The binding site on this bacterial SnoaL-like domain protein poses a problem of mixed chemistry. Its helices present aromatic and small nonpolar side chains among charges of both signs, with a polar loop alongside. A binder has to cover the greasy parts while giving partners to the polar groups it takes away from water.

Target sequence: MVSNKVQRFLNSWKEGVIAIGKVYVNGGDYKKYAQEFISSHYAFSTEKVLFKPTFTKTKIFRNAQDEALSYFVKGDCEEDHGFALKPWEAITLKELNTIEENELIVAMGTLSFKPINLDQTTLVAFTFLLIDIDNALKIKVHHSSPVL

Starting design, a 73-residue minibinder: SRRERFLRRQIKKHAGFFRVFYQVYLADAKAEGAEDPEAAAFRRLRELIANRYPDYEEELEQISDAELLAIIN

Predicted structure:
Amino acid sequence: MVSNKVQRFLNSWKEGVIAIGKVYVNGGDYKKYAQEFISSHYAFSTEKVLFKPTFTKTKIFRNAQDEALSYFVKGDCEEDHGFALKPWEAITLKELNTIEENELIVAMGTLSFKPINLDQTTLVAFTFLLIDIDNALKIKVHHSSPVL
Amino acid sequence: SRRERFLRRQIKKHAGFFRVFYQVYLADAKAEGAEDPEAAAFRRLRELIANRYPDYEEELEQISDAELLAIIN
């Protein structure tokens, strides 16, 4: 079922973001791990990717892999603070809707991000366009916004 | 089988990704005081692989923990 495949993709994505944060707080090579996370989940190596991360304000789109990396773990882009370096304790899927058209899967829903040592969560609405590359789903389009 | 060889090639192709998570899972299991931290880490790693390749769960079960560790290192 499409919903099950998308939920399994989301489980892998959520684990990845949390793991980057764990590596970061433990003094490990979190940037290398973030590179692996992006390569595994985003189709940058074979496809054009469009990405609007939740909290970008000046360099709004991160359509190159190094720009996406900067958003997750703070690179050269001045506005970035490293979304994954919060770090997050838990990420929970609150709502999921899917459309399958031919080989494309659109997933739209909400994720609740629980930071370590804080009670207040961050609710994010997302849209993924997912494609199958080598029998694994990868992101071709990612748009997200805060739920205010 | 052809499907098992394909899965092994994909795991090896993305060995860096899976090795990262194995090490994270192993560290977590040790911190939690797991009786067998490596077994706990492999269980989590297998869930991750199955989440990436859901159509290959039967083939994944044919790969031992020792083989899996060798592939990702």

Every structure here, and every gain or loss, is a computational estimate rather than a measurement. Each round mutates the template, the best binder so far, and is judged against it.

## Round 1: D28P and R52E

Binder D28, in helix 1, forms a salt bridge with target K22. Binder R52, in helix 2, rests against target S12 and hydrogen-bonds to the backbone of target S40 and L137. With both mutated, the design ranks far worse and cannot be placed reliably on the target. Either could be responsible: proline disrupts helices, and glutamate cannot donate arginine's hydrogen bonds.

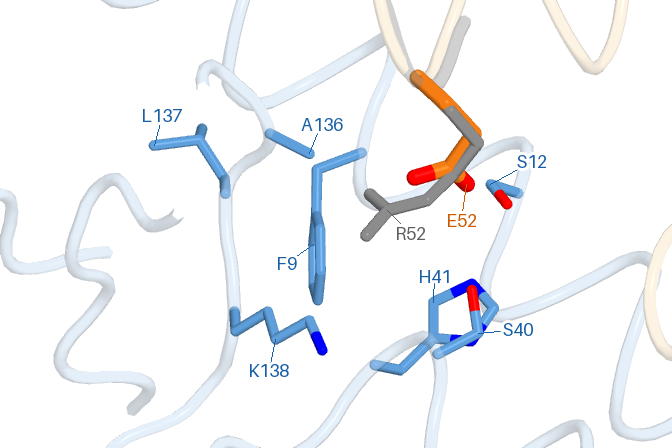
R52E overlaid on the earlier pose near target S12, S40 and L137, with the old side chain gray, the new one orange and target residues blue. Each close-up shows one of several predicted models, with close polar atoms joined by dashes; the text goes by what most predictions agree on, which may be fewer bonds.

## Round 2: S64T

Binder S64 lies in a loop and makes no consistent target contact. With threonine, the modelled interface deteriorates. T64 also stays off the target, and binder Y25 gains a hydrogen bond to target E15, so the contacts do not explain the loss.

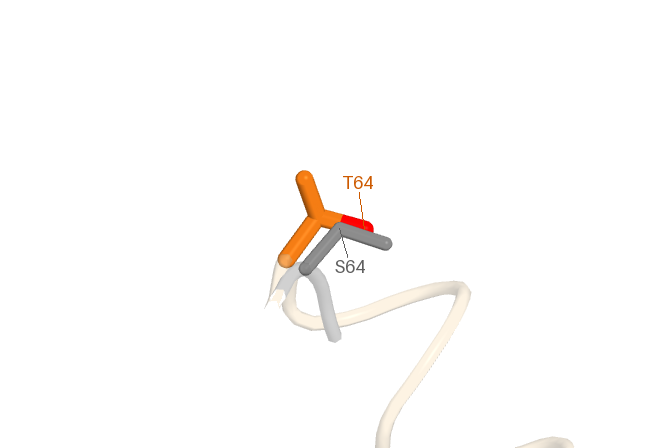
S64T, with no target residue close enough to draw.

## Round 3: Y53N

Binder Y53, in the loop after helix 2, lies against target N135 and A136. Asparagine here is predicted to weaken binding greatly, and the binder's position becomes uncertain. A small amide probably cannot cover the target loop as a broad ring does.

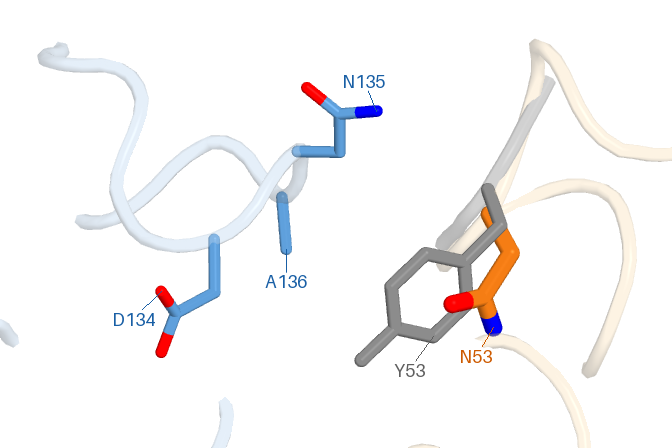
Y53N beside target D134, N135 and A136.

## Round 4: A50E

Binder A50, in helix 2, hydrogen-bonds through its backbone to target R8. With glutamate, predicted affinity is much lower, and no dependable complex emerges. An acid near arginine looks attractive, but the longer side chain may disturb the approach of R8 to the backbone.

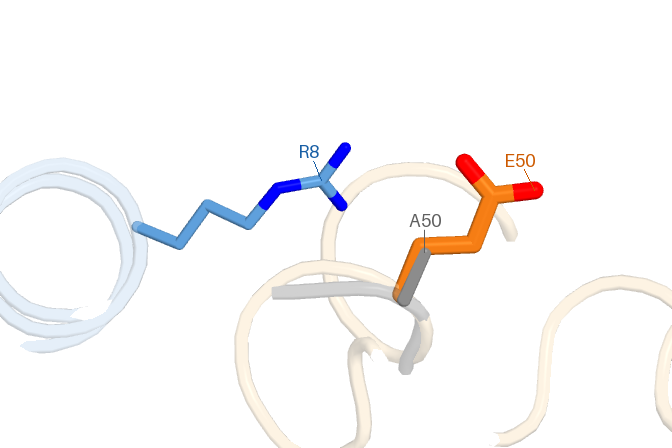
A50E beside target R8.

## Round 5: R52Y

This time binder R52, which touches target S12 and bonds to the backbone of target S40 and L137, changes alone. Predicted binding is sharply reduced, with no trustworthy placement. A rigid ring with one hydroxyl presumably cannot replace a flexible arginine that donates several hydrogen bonds.

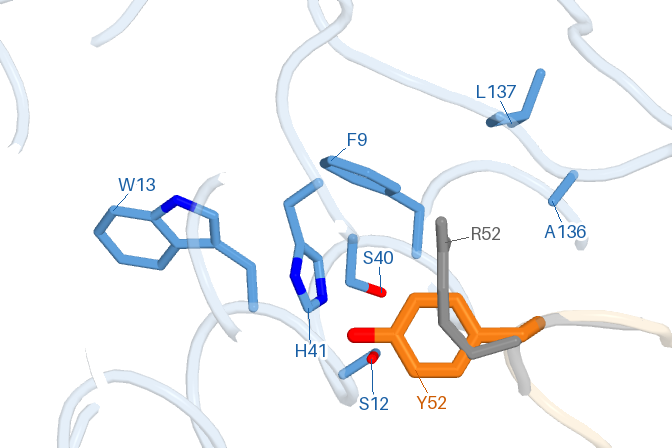
R52Y overlaid on the earlier pose near target S12, S40, H41 and L137.

## Round 6: Y53S

Serine replaces the binder ring that covers target N135 and A136. The design ranks far worse, and its docking is unresolved. Together with round 3, this suggests that a small polar group is no substitute for tyrosine's bulk.

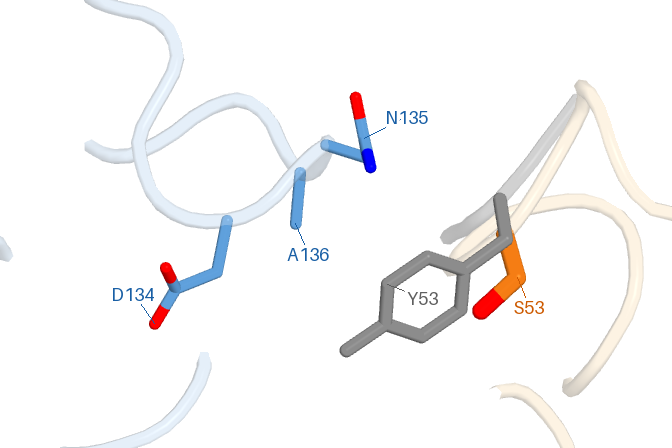
Y53S beside target D134, N135 and A136.

## Round 7: N51S

Binder N51, in helix 2, both leans on target R8 and hydrogen-bonds to it. Serine is predicted to weaken binding severely, leaving no credible binding arrangement. It can form hydrogen bonds, but may be too short to engage the arginine.

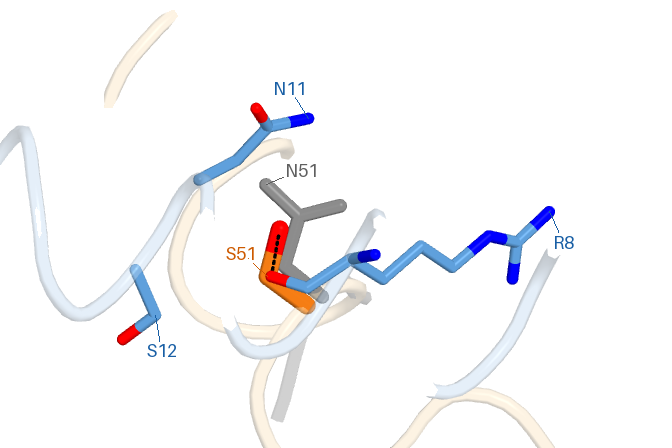
N51S near target R8, N11 and S12.

## Round 8: F6N and F17L

Both phenylalanines belong to binder helix 1: F6 touches target N135, and F17 nestles against target E36, F37 and H41. With the two mutations, predicted affinity is lower.

N6 only grazes N135. L17 keeps E36 and F37 and adds a backbone hydrogen bond to E36, but loses H41. Binder H14 now meets target S40, and binder Y25 bonds to target E15. Lost aromatic surface plausibly outweighs these gains, though the two mutations cannot be separated.

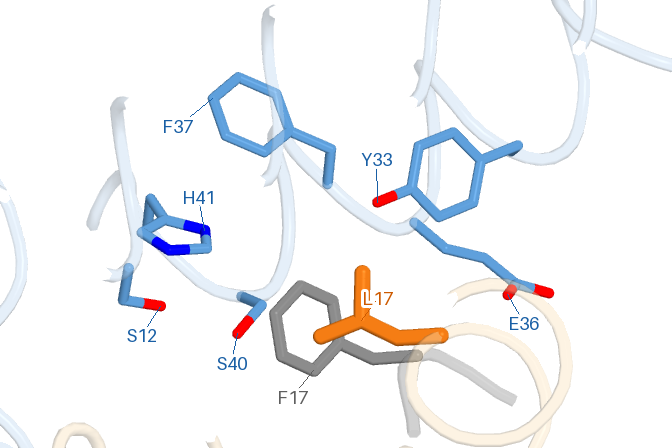
F17L among target Y33, E36, F37 and H41.

## Round 9: F6D

Aspartate replaces the binder ring resting on target N135. The modelled interface deteriorates drastically, and the binder finds no convincing position. The mutation removes nonpolar surface and may also bring a negative charge too near target D134.

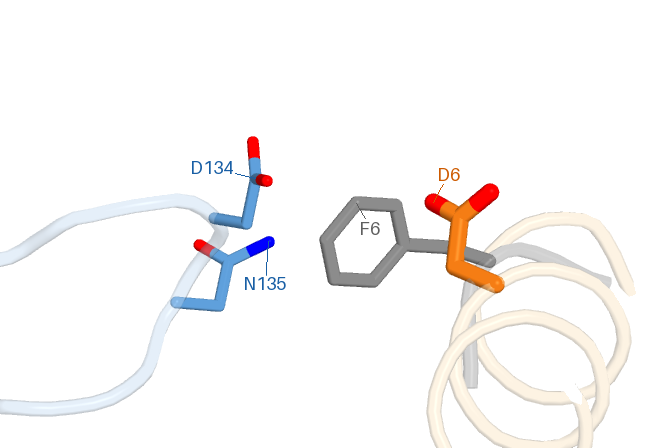
F6D beside target D134 and N135.

## Round 10: R44K and N51A

In binder helix 2, R44 forms a salt bridge with target E15, while N51 bonds to target R8. Predicted binding is greatly reduced for the double mutant, whose placement is unreliable. Lysine keeps the charge, whereas alanine loses the hydrogen-bonding group. Round 7 makes N51A a suspect, but R44K may contribute.

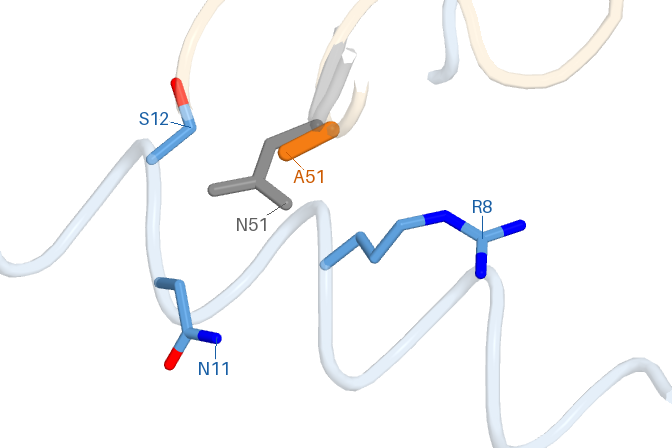
N51A near target R8, N11 and S12.

## Round 11: N51Y

Tyrosine takes the place of the binder amide that holds target R8. The design ranks much worse, again without a dependable complex. Aromatic rings can stack with arginine, but this one may be too large for the space.

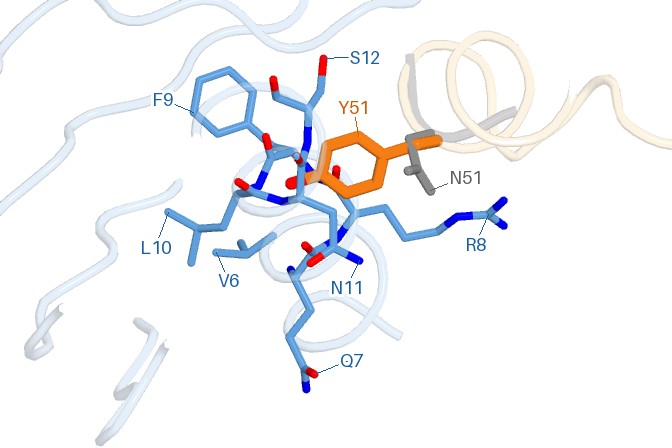
N51Y overlaid on the earlier pose near target R8, N11 and S12.

## Round 12: F6Y and N51D

Binder F6, against target N135, gains a hydroxyl, and binder N51, bonded to target R8, becomes an acid. Predicted affinity is lower.

Y6 still touches N135 and adds a hydrogen bond to the backbone of target D134. D51 stays against R8 and forms a salt bridge with it, and the bond from binder Y25 to target E15 reappears. These favorable-looking contacts do not account for the decline.

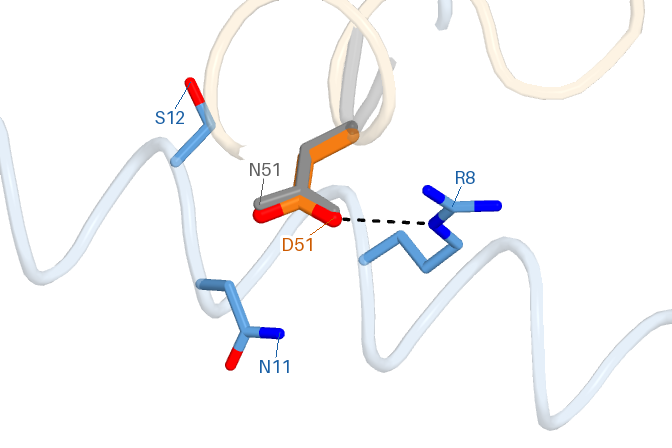
N51D near target R8, N11 and S12.

## Round 13: E47Q and N51D

Binder E47, in helix 2, has no persistent target contact. It becomes glutamine, while N51, the partner of target R8, again becomes aspartate. The modelled interface improves, and both mutations enter the template.

D51 forms its salt bridge while staying against R8, and Q47 just brushes the same arginine. Aspartate plausibly suits the site because it keeps asparagine's shape and adds a complementary charge. Neutralizing E47 might also ease repulsion with D51, but neither mutation is tested alone. Binder Y25 bonds to target E15, as it also does in several poorer designs.

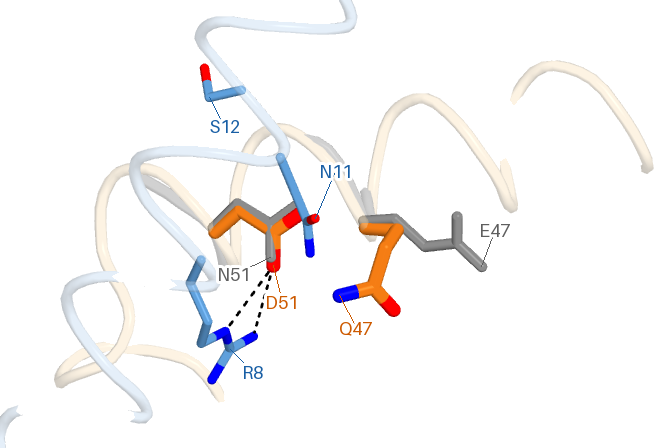
N51D and E47Q near target R8, N11 and S12.

## Round 14: A50L

Leucine replaces binder A50, whose backbone bonds to target R8. Predicted binding is reduced. L50 presses against R8, but the backbone hydrogen bond disappears, as does the salt bridge from E57 in binder helix 3 to R8. As with glutamate, extra bulk probably unsettles the arginine's polar contacts.

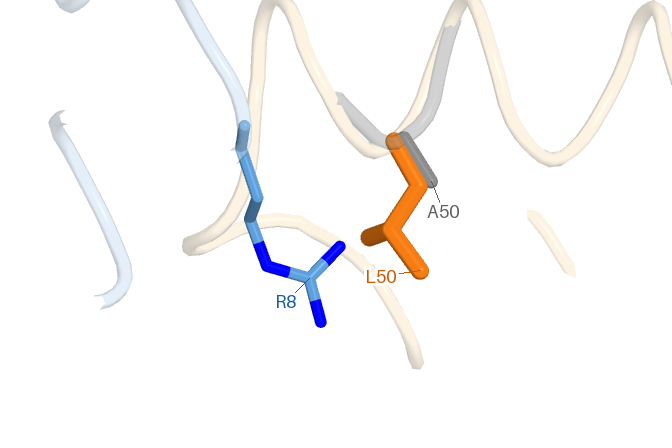
A50L beside target R8.

## Round 15: Y56N

In the template, binder loop residue Y56 lies against target N135. Asparagine is predicted to strengthen binding and is carried forward.

N56 hydrogen-bonds to N135, a natural pairing of two amides. Binder Q10 now touches target D134 and binder P54 reaches target K5, although binder D55 comes near the like-charged target D132. The smaller residue may let the loop settle more closely.

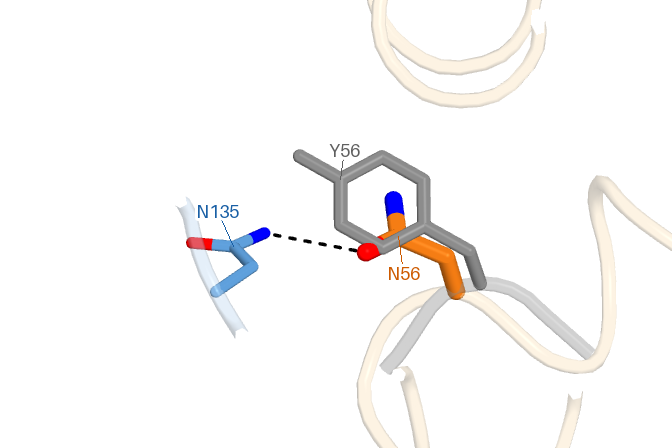
Y56N beside target N135.

## Round 16: F21M

Binder F21, in helix 1, sits over target E15, G16 and A19. With methionine, predicted affinity is much higher, and the mutation joins the template.

M21 keeps E15 and A19 but no longer touches G16. Binder H14 now contacts and hydrogen-bonds to target S40, and binder Y25 rests against E15. A flexible nonpolar chain may fit this patch better than a rigid ring, letting the rest of helix 1 seat itself.

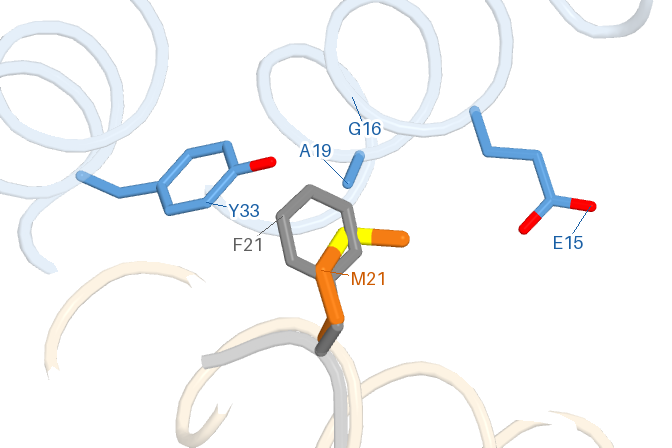
F21M near target E15, G16, A19 and Y33.

## What the predictions favor

The best design carries F21M, E47Q, N51D and Y56N. It ranks far better than the start, and its interface is modelled with confidence.

Final sequence: SRRERFLRRQIKKHAGFFRVMYQVYLADAKAEGAEDPEAAAFRRLRQLIADRYPDNEEELEQISDAELLAIIN

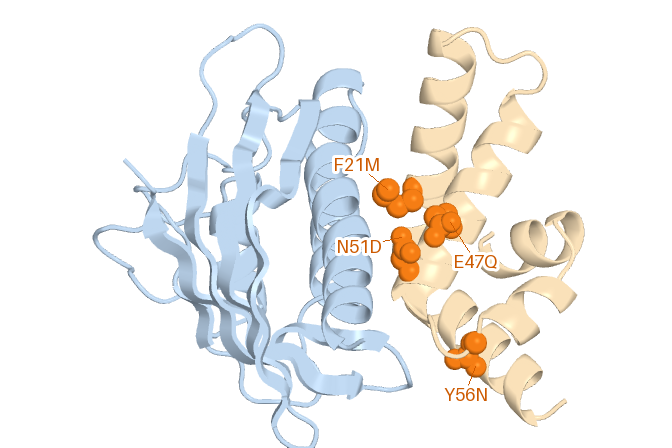
The final complex, with the target pale blue, the binder pale orange and the mutated side chains as orange spheres.

Around target R8, the predictions favor a small alanine at binder position 50, a compact aspartate at 51 (alongside Q47) and the salt bridge from E57. Next to these, they favor keeping binder R52 to bond with the target backbone, and the rings of binder F6 and Y53 against target N135, with a small amide at 56 as a hydrogen-bonding partner.

Along binder helix 1, the modelled interface uses F17 and V20 to cover the patch around target Y33 and F37, and prefers flexible methionine at 21 over target E15 and A19. Binder K13, D28, R44 and D55 pair with target D134, K22, E15 and K5 respectively, though none is tested alone.

The predictions argue against bulk at binder position 50, serine or tyrosine at 51, loss of arginine at 52, and small polar or acidic replacements for the rings at 6 and 53. Added hydrogen bonds do not by themselves mean better predicted binding; side chains also need the size and shape to preserve the contacts around them.